# Walking through a nanobody interface on a prophage protein

The target is a prophage protein, and the binder is a nanobody; residues in each are numbered sequentially along the chain shown.

Target sequence: MKVLVRNNTEVANVLEDSDFINVAFDQISAVALELKNVDESERVLNGFAIVLELMKEVLIKKNINPVDAVQHAEAMRKEHGTFSDKKYIQTDEVKE

Starting nanobody sequence: EVQLVESGGGLVQAGGSLRLSCVASGIGSIGFAMAWYRQPPGNERDWVATILGELTDYADSVKGRFTVSRDNAKNTLYLQMNSLEPEDTATYYCWDIYANIWGQGTLVTVSS

Co-folded model of the target and the binder:
Amino acid sequence: MKVLVRNNTEVANVLEDSDFINVAFDQISAVALELKNVDESERVLNGFAIVLELMKEVLIKKNINPVDAVQHAEAMRKEHGTFSDKKYIQTDEVKE
Amino acid sequence: EVQLVESGGGLVQAGGSLRLSCVASGIGSIGFAMAWYRQPPGNERDWVATILGELTDYADSVKGRFTVSRDNAKNTLYLQMNSLEPEDTATYYCWDIYANIWGQGTLVTVSS
């Protein structure tokens, strides 16, 4: 299993760009799944920070400015609304 | 500051079992990505096991014998070592991968 490390790690291998994005999303997914079961605020913040840092690095590798991603999310919220009402559908309830 | 303290090392007969603990102390919590490494006497530090969220991975030499686990409520990483062999003799270290913090190590000696 490959795990991305911080730049202050002395002994580390360097990934090819094609592998970086895949490994980053594997780590984002692993941390996000654990966060489903985390209630303590400091640990929630630590996990979200790791996910946000990794997502930022993926955007940079894709030549997307992370500030633009935030602005895009705000534009979508303004035009289409938010997820804050906790509304949901089941796929079998959305029929023609 | 997060500090890692290993414990549970000692002298054990071949075929025996031992459970190592790594406790995160200070303000921090046990990391989302943790690893066990070991340094046999006079040798380099070798990878043993990694845990990332629910995912685990092991060096071939310990697969089926060692199990890494984490108890987040206790801020503790564990290494359960079964069917110990003299070749498992080493100082065992835990590593918080994202914080890049190492513990001080705990010595495991396996006698034949």
């Amino acid at each position: 299993m490959k795990v991305l490390v911080r730049n202050n790690t002395e002994v580390a291998n360097v990934l090819e760009d094609s592998d970086f994005i895949n490994v980053a999303f594997d780590q984002i997914s692993a941390v996000a799944l654990e966060l489903k079961n985390v209630d303590e605020s400091e640990r929630v913040l630590n996990g979200f920070a790791i996910v946000l840092e990794l997502m930022k690095e993926v955007l940079i590798k894709k030549n997307i400015n992370p500030v633009d991603a935030v602005q895009h999310a705000e534009a979508m919220r303004k035009e289409h609304g938010t997820f804050s009402d906790k509304k949901y559908i089941q796929t079998d309830e959305v029929k023609e | 500051e997060v500090q890692l303290v290993e414990s549970g090392g000692g002298l054990v007969q071949a075929g025996g079992s031992l459970r190592l603990s790594c406790v995160a102390s200070g303000i921090g919590s046990i990391g989302f990505a943790m690893a066990w490494y070991r340094q046999p006497p006079g040798n380099e530090r070798d990878w043993v096991a990694t845990i990332l969220g629910e995912l685990t991975d092991y060096a071939d030499s310990v697969k089926g014998r060692f199990t890494v686990s984490r108890d987040n409520a206790k801020n503790t990483l564990y290494l359960q070592m079964n069917s110990l062999e003299p070749e498992d003799t080493a100082t065992y270290y835990c590593w918080d991968i994202y914080a890049n913090i190492w513990g001080q190590g705990t010595l495991v000696t396996v006698s034949s």

The structures and the outcomes below were all computed, not measured in a laboratory.

## 1. Glu54Gly and Tyr98Leu

Glu54, in the binder's CDR2, had no steady contact with the target. Tyr98, in CDR3, hydrogen-bonded to target Gln27, packed against Ile50 and made a backbone hydrogen bond to Arg6.

Predicted binding by the Glu54Gly/Tyr98Leu variant surpassed that of the starting design, so both changes entered the parent sequence. Gly54 came just within reach of target Glu34. Leu98 kept Ile50 but exchanged its backbone bond to Arg6 for one to Asn8, and binder Phe32 now packed on Ile50 too. Removing a negative charge near Glu34 may have helped, though the pair cannot be separated.

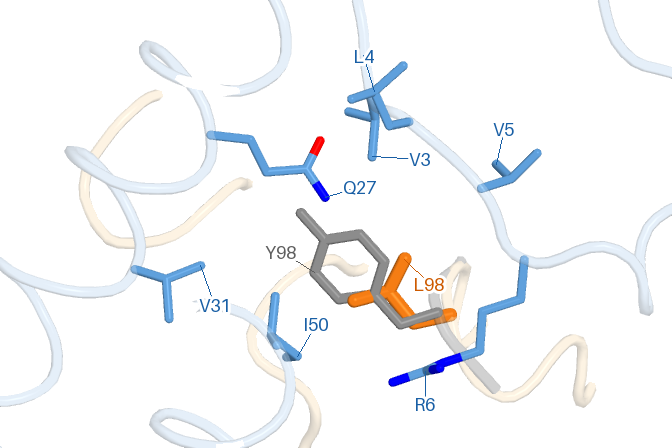
Tyr98Leu near target residues Arg6, Gln27 and Ile50, with the old side chain in gray, the new one in orange and the target's residues in blue. Dashes in these pictures mark polar contacts in a single prediction; some don't hold up in repeat predictions, and the text doesn't count them.

## 2. Leu55Ile and Asn100Tyr

Leu55, in CDR2, packed on target Met1 and Ala30. Asn100, in CDR3, hydrogen-bonded to the backbone of target Asn8 and packed on Asn8 and Thr9.

In our computational screen, this pair was predicted to weaken binding greatly, and the parent sequence stood. Ile55 held both of its predecessor's contacts. Tyr100 kept only Thr9, and the backbone bond from Leu98 to Asn8 also disappeared. The lost polar contacts with Asn8 are a plausible reason.

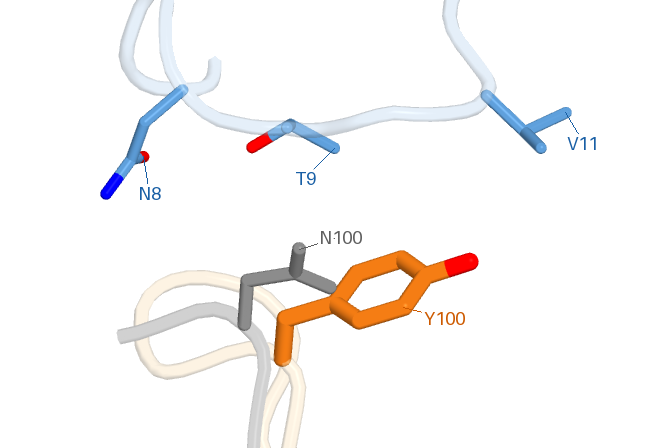
Asn100Tyr beside target residues Asn8, Thr9 and Val11.

## 3. Thr56Ser and Asn100Lys

Thr56, in CDR2, only brushed target Met1. Asn100 still had its bond to the backbone of Asn8 and its packing on Asn8 and Thr9.

It would seem from the prediction that Thr56Ser with Asn100Lys leaves affinity for the target far lower; neither change was kept. Ser56 brushed Met1 as before. Lys100 preserved the old contacts and even added a hydrogen bond to the side chain of Asn8, while the backbone bonds from Leu98 and Ala99 to Asn8 were lost. These contacts do not clearly explain so large a drop.

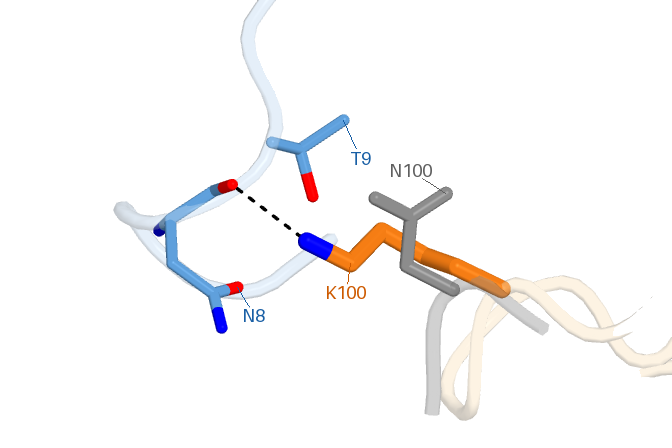
Asn100Lys beside target residues Asn8 and Thr9.

## 4. Gly28Trp and Phe32Gln

Both positions are in CDR1. Gly28 lay at the edge of target Arg43 and Asn46. Phe32 packed on a broad patch: Val31, Glu34, Leu35, Val38, Arg43, Asn46, Gly47 and Ile50.

Predicted binding by the Gly28Trp/Phe32Gln variant trailed that of the parent sequence by a wide margin, and the parent was retained. Trp28 found no steady contact. Gln32 held only Val31, Glu34 and Ile50, and the backbone bond from Ile30 to Arg43 was gone. A polar side chain probably suits this largely greasy patch less well than an aromatic ring.

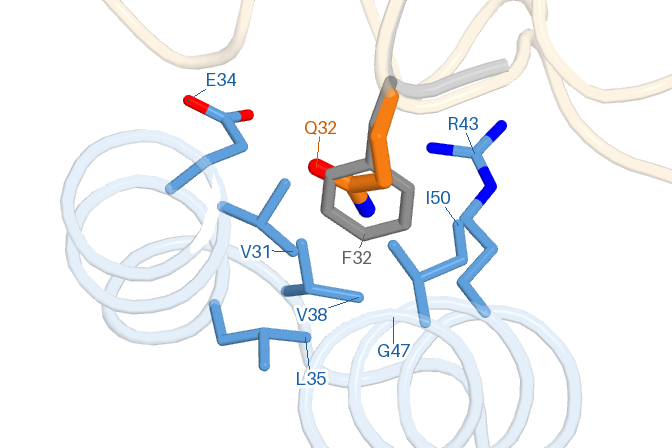
Phe32Gln among target residues Val31, Leu35, Val38 and Ile50.

## 5. Phe32Arg and Asp57Asn

The first change again replaced Phe32 and its broad packing. The second replaced Asp57, in CDR2, which packed on target Met1 and hydrogen-bonded to its backbone.

In our computational screen, the two changes together were predicted to weaken binding severely, leaving the parent sequence in place. The model gave no reliable placement for this variant, so its new contacts cannot be read. Arginine would bring a positive charge toward target Arg43, a likely source of repulsion.

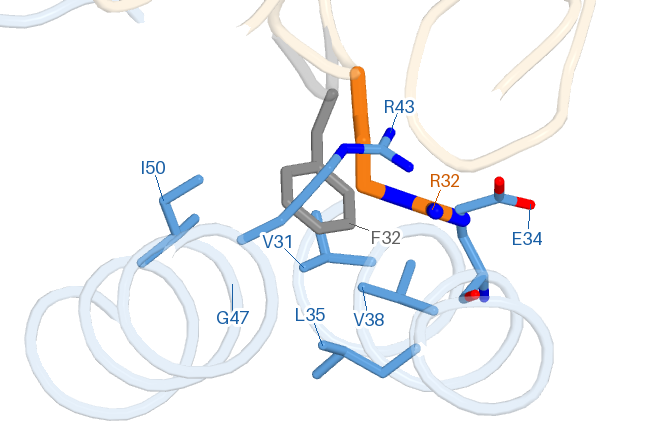
Phe32Arg, laid onto the earlier design's pose, near target residues Glu34, Arg43 and Ile50.

## 6. Leu52Glu and Leu55Ile

Leu52, in CDR2, packed on target Met1, Gln27 and Ala30. Its neighbor Leu55 packed on Met1 and Ala30.

It would seem from the prediction that Leu52Glu with Leu55Ile leaves affinity much lower, and both were set aside. No trustworthy pose emerged. A charged glutamate is probably a poor replacement for a greasy side chain against Met1 and Ala30, although the isoleucine's share is unknown.

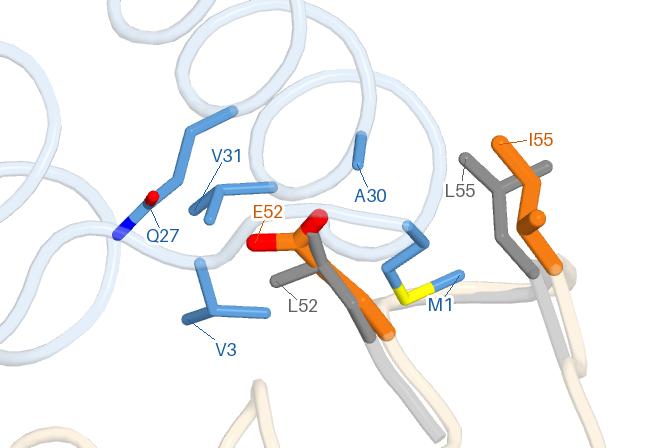
Leu52Glu and Leu55Ile near target residues Met1, Gln27 and Ala30.

## 7. Phe32Asn and Leu98Ile

Phe32 supplied the broad CDR1 packing. Leu98 packed on target Ile50 and made a backbone hydrogen bond to Asn8.

Predicted binding by the Phe32Asn/Leu98Ile variant fell far short of that of the parent sequence, which was kept. The position of the variant on the target was too uncertain to interpret. Asparagine is smaller and more polar than phenylalanine, which probably cost packing; whether isoleucine also hurt cannot be told.

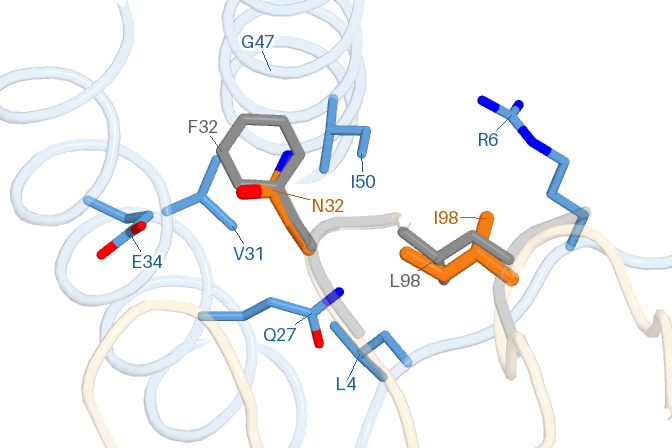
Phe32Asn and Leu98Ile near target residues Val31, Glu34, Gly47 and Ile50.

## 8. Phe32Tyr and Asn100Ser

This variant kept an aromatic ring at position 32 and shortened the side chain at position 100, where asparagine had bonded to the backbone of target Asn8.

In our computational screen, the combination was predicted to weaken binding, so the parent sequence went on unchanged. Tyr32 retained most of the old packing, losing Val38, and gained a hydrogen bond to the backbone of Arg43. Ser100 merely grazed Thr9, and the backbone bonds from Leu98 and Ala99 to Asn8 were lost. Serine's shorter reach may account for part of the decline.

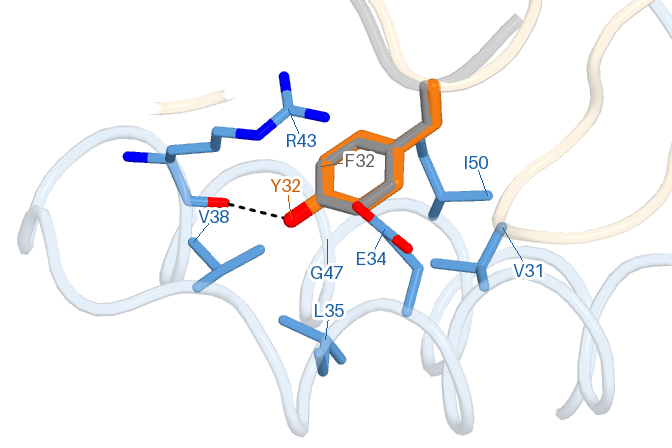
Phe32Tyr among target residues Val31, Leu35, Val38 and Arg43.

## 9. Leu52Asn and Asn100Leu

Leu52 packed on target Met1, Gln27 and Ala30; Asn100 bonded to the backbone of Asn8 and packed on Asn8 and Thr9.

It would seem from the prediction that Leu52Asn with Asn100Leu leaves affinity far lower, and neither was adopted. The predicted pose was unreliable. The swap put a polar side chain in a greasy spot and a greasy one where a hydrogen bond had been, so either change could plausibly have hurt.

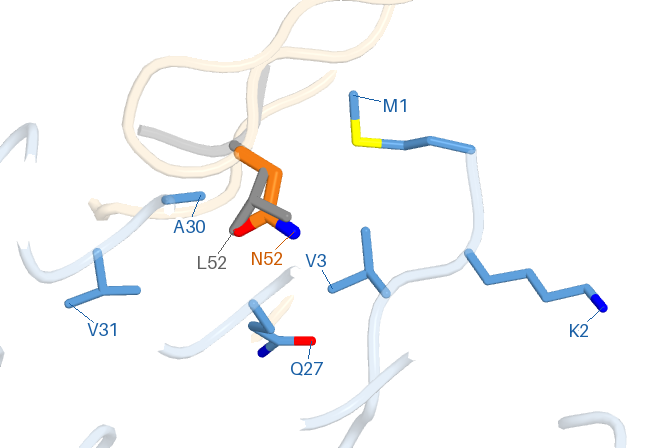
Leu52Asn near target residues Met1, Gln27 and Ala30.

## 10. Ile97Met and Ala99Ser

Both positions are in CDR3. Ile97 packed on target Val3, and Ala99 made a backbone hydrogen bond to Asn8.

Predicted binding by the Ile97Met/Ala99Ser variant exceeded that of the parent sequence, and both changes were carried forward. Met97 still packed on Val3. Ser99 only skimmed Asn8, while the backbone bond from Leu98 moved from Asn8 to Arg6. The contacts offer no clear reason for the gain.

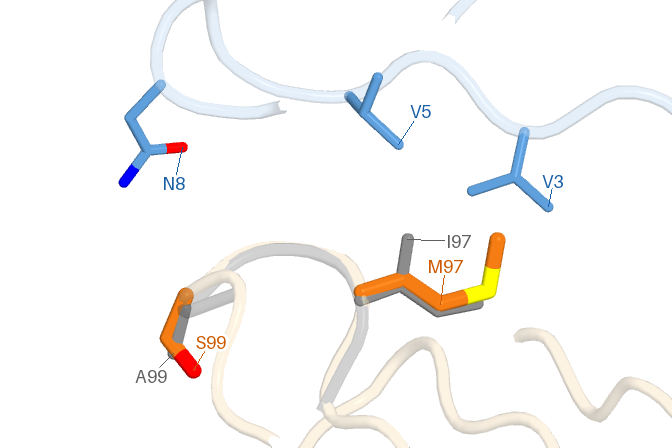
Ile97Met and Ala99Ser near target residues Val3, Val5 and Asn8.

## 11. Gly53Asn and Asp57Lys

Gly53, in CDR2, sat at the margin of target Ala30 and Glu34. Asp57 packed on Met1 and hydrogen-bonded to its backbone.

In our computational screen, this double change was predicted to weaken binding by a large amount, and the parent sequence remained. The model could not settle the variant on the target. Lysine reverses the charge of Asp57, which may have disrupted the contact with Met1, but the asparagine could have contributed as well.

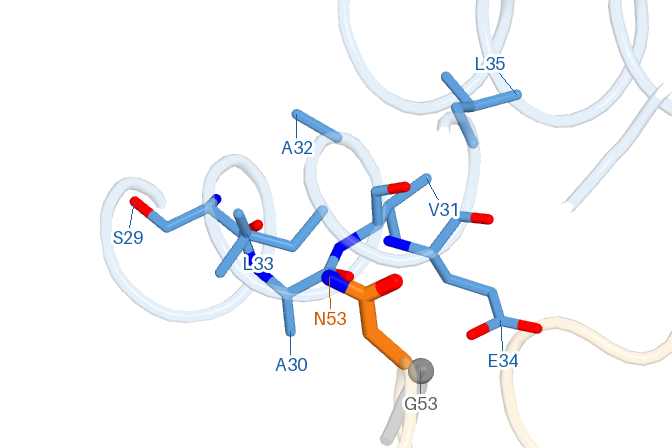
Gly53Asn, laid onto the earlier design's pose, near target residues Ala30 and Glu34.

## 12. Gly31Ser and Gly53Phe

Gly31, in CDR1, had no steady target contact. Gly53 again lay close to target Ala30 and Glu34.

It would seem from the prediction that Gly31Ser with Gly53Phe leaves affinity far lower; both glycines were kept. With no dependable pose, the contacts cannot settle why. The large ring at position 53 may have crowded the nearby target surface.

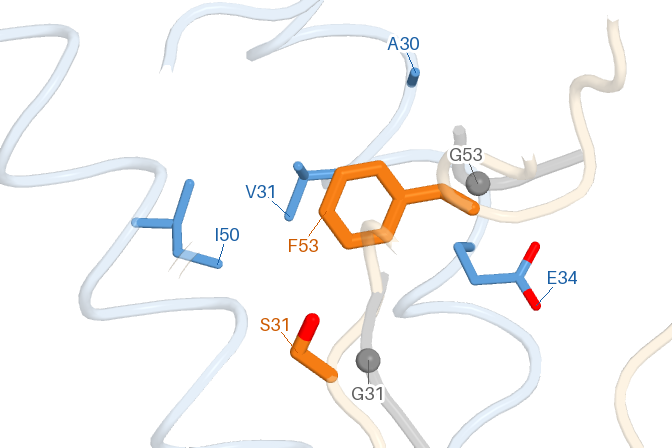
Gly53Phe and Gly31Ser near target residues Ala30, Val31, Glu34 and Ile50.

## 13. Ser29Leu and Thr56Leu

Ser29, in CDR1, lightly touched target Arg43. Thr56, in CDR2, lightly touched Met1.

Predicted binding by the Ser29Leu/Thr56Leu variant was better than that of the parent sequence, so both leucines joined it. Leu29 packed on Glu42 and Arg43, whereas Leu56 still made only a light touch on Met1. The hydrogen bond from binder Asn72 to Glu34 was lost. The larger side chain at position 29 may have helped by adding packing, but the two changes were not tested apart.

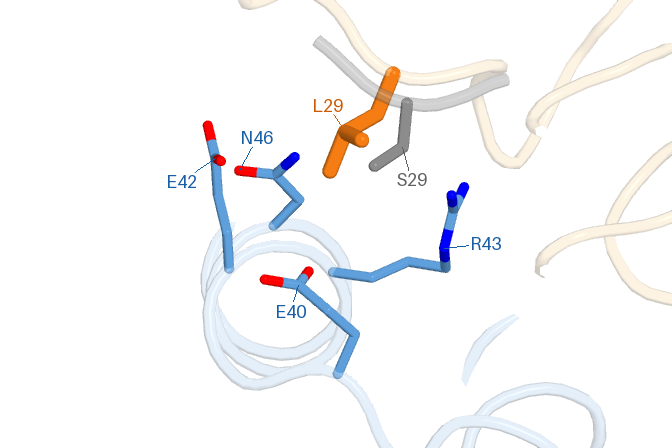
Ser29Leu near target residues Glu42 and Arg43.

## 14. Phe32Tyr and Leu52Tyr

Phe32 packed across its broad patch, and Leu52 on target Met1, Gln27 and Ala30. Both became tyrosine.

In our computational screen, the two tyrosines were predicted to weaken binding markedly, and the parent sequence was retained. Tyr32 bonded to the backbone of Arg43 but lost Leu35, Val38, Asn46 and Ile50. Tyr52 added Val3 and a hydrogen bond to the backbone of Gln27. Meanwhile, Asp57 lost its bond to Met1 and Leu55 its packing on Ala30. The bulkier residue at position 52 may have disturbed these neighbors.

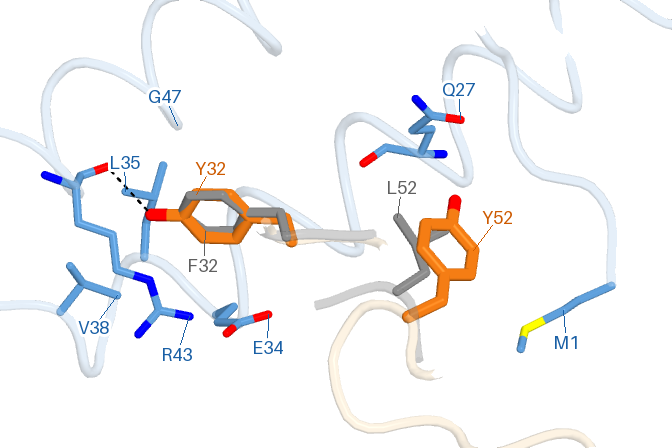
Phe32Tyr and Leu52Tyr near target residues Met1, Gln27, Leu35 and Arg43.

## 15. Met97Ile and Leu98Tyr

This variant restored the starting residues at both positions. Met97 had packed on target Val3; Leu98 had packed on Ile50 and made a backbone hydrogen bond to Arg6.

It would seem from the prediction that Met97Ile with Leu98Tyr leaves affinity far lower, so methionine and leucine stayed. Ile97 packed on Val3 and Val5. Tyr98 kept both of leucine's contacts and added a hydrogen bond to Gln27. The contact list grew, so it does not explain the loss.

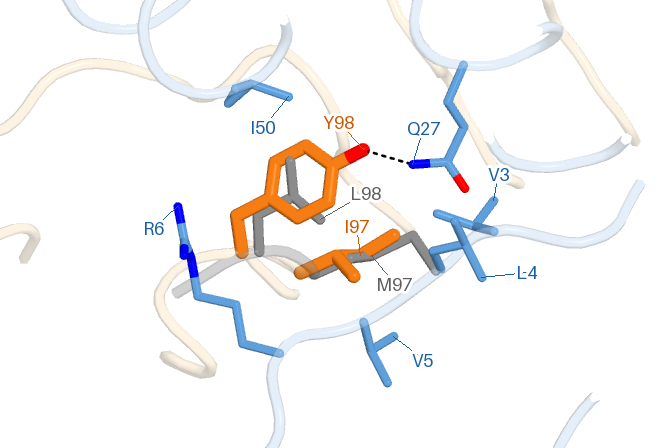
Leu98Tyr and Met97Ile near target residues Val3, Val5, Gln27 and Ile50.

## 16. Phe32Ser and Met97Arg

Phe32 held the broad CDR1 patch, and Met97 packed on target Val3.

Predicted binding by the Phe32Ser/Met97Arg variant trailed that of the parent sequence by a long way, and the parent was left alone. Its pose was not credible enough to assign contacts. Serine is much smaller than phenylalanine and arginine is charged, so packing probably suffered at one or both positions.

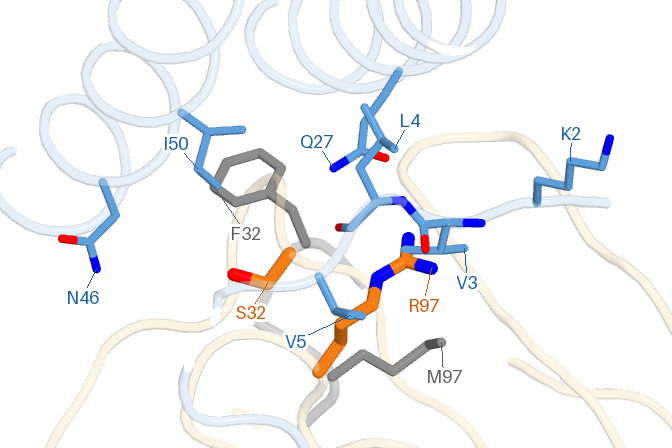
Phe32Ser and Met97Arg, laid onto the earlier design's pose, near target residues Val3, Val5 and Ile50.

## 17. Ile27Leu and Leu98Ser

Ile27, in CDR1, skirted target Glu42. Leu98 packed on Ile50 and made a backbone hydrogen bond to Arg6.

In our computational screen, this pair was predicted to weaken binding, and neither change was retained. Leu27 behaved much like isoleucine. Ser98 kept the backbone bond but lost Ile50, while Met97 gained packing on Val5. The loss of greasy packing on Ile50 is a reasonable explanation.

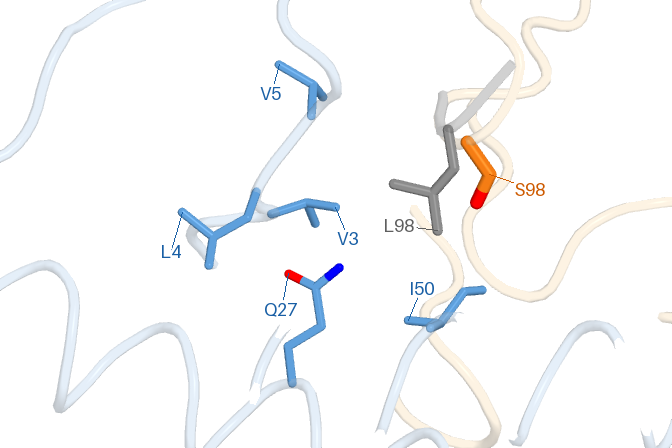
Leu98Ser near target residues Val3, Gln27 and Ile50.

## 18. Phe32Thr and Trp95Thr

Phe32 still packed on its broad patch. Trp95, in CDR3, packed on target Thr9.

It would seem from the prediction that Phe32Thr with Trp95Thr leaves affinity far lower, and the parent sequence stood. No firm pose was obtained. Threonine is smaller than either aromatic residue, so packing was probably lost, but the two positions cannot be weighed separately.

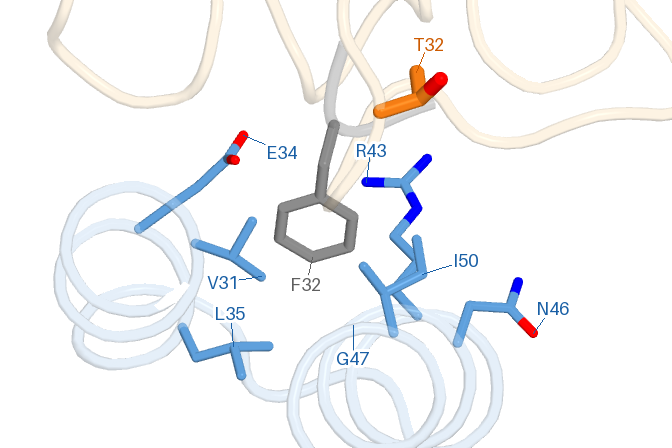
Phe32Thr among target residues Val31, Glu34, Leu35 and Ile50.

## The best design

The overall best was the variant from trial 13, predicted to bind far better than the starting design. It combines Ser29Leu, Glu54Gly, Thr56Leu, Ile97Met, Tyr98Leu and Ala99Ser.

Final nanobody sequence: EVQLVESGGGLVQAGGSLRLSCVASGIGLIGFAMAWYRQPPGNERDWVATILGGLLDYADSVKGRFTVSRDNAKNTLYLQMNSLEPEDTATYYCWDMLSNIWGQGTLVTVSS

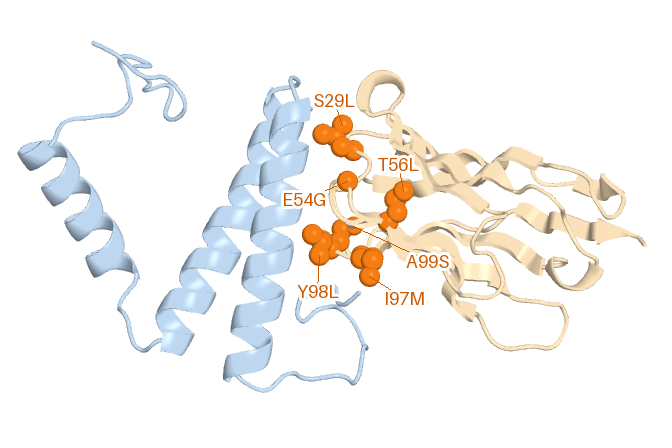
The whole final complex, with the target in pale blue, the binder in pale orange and the side chains that differ from the start as orange spheres.

## What this target wants from a binder

The predictions favor a large, greasy aromatic residue at binder position 32, facing target Val31, Leu35, Val38 and Ile50. Every polar or charged replacement there came with a large predicted loss. Tyrosine also came with losses, though always beside a second change.

They favor leucine at position 52, against Met1, Gln27 and Ala30; glutamate, asparagine and tyrosine all appeared in much weaker variants. Leucine is also favored at position 98, on Ile50, over tyrosine, isoleucine or serine. Leu29 and Met97 belong to the best design, but their individual benefits remain unproven.

Polar contacts matter too. Asn100 reaches the backbone of Asn8, and all four replacements tried there accompanied losses. Asp57 is best kept for its bond to the backbone of Met1. Binder Arg70 forms a salt bridge with Glu34, though it was never varied.

The predictions advise against side chains larger than glycine at position 53 and against charge or lost bulk at position 32. Because every variant carried two changes, these are leanings rather than isolated effects. Counting contacts is not enough either: Tyr98 and Lys100 each gained a hydrogen bond in variants predicted to bind far less well.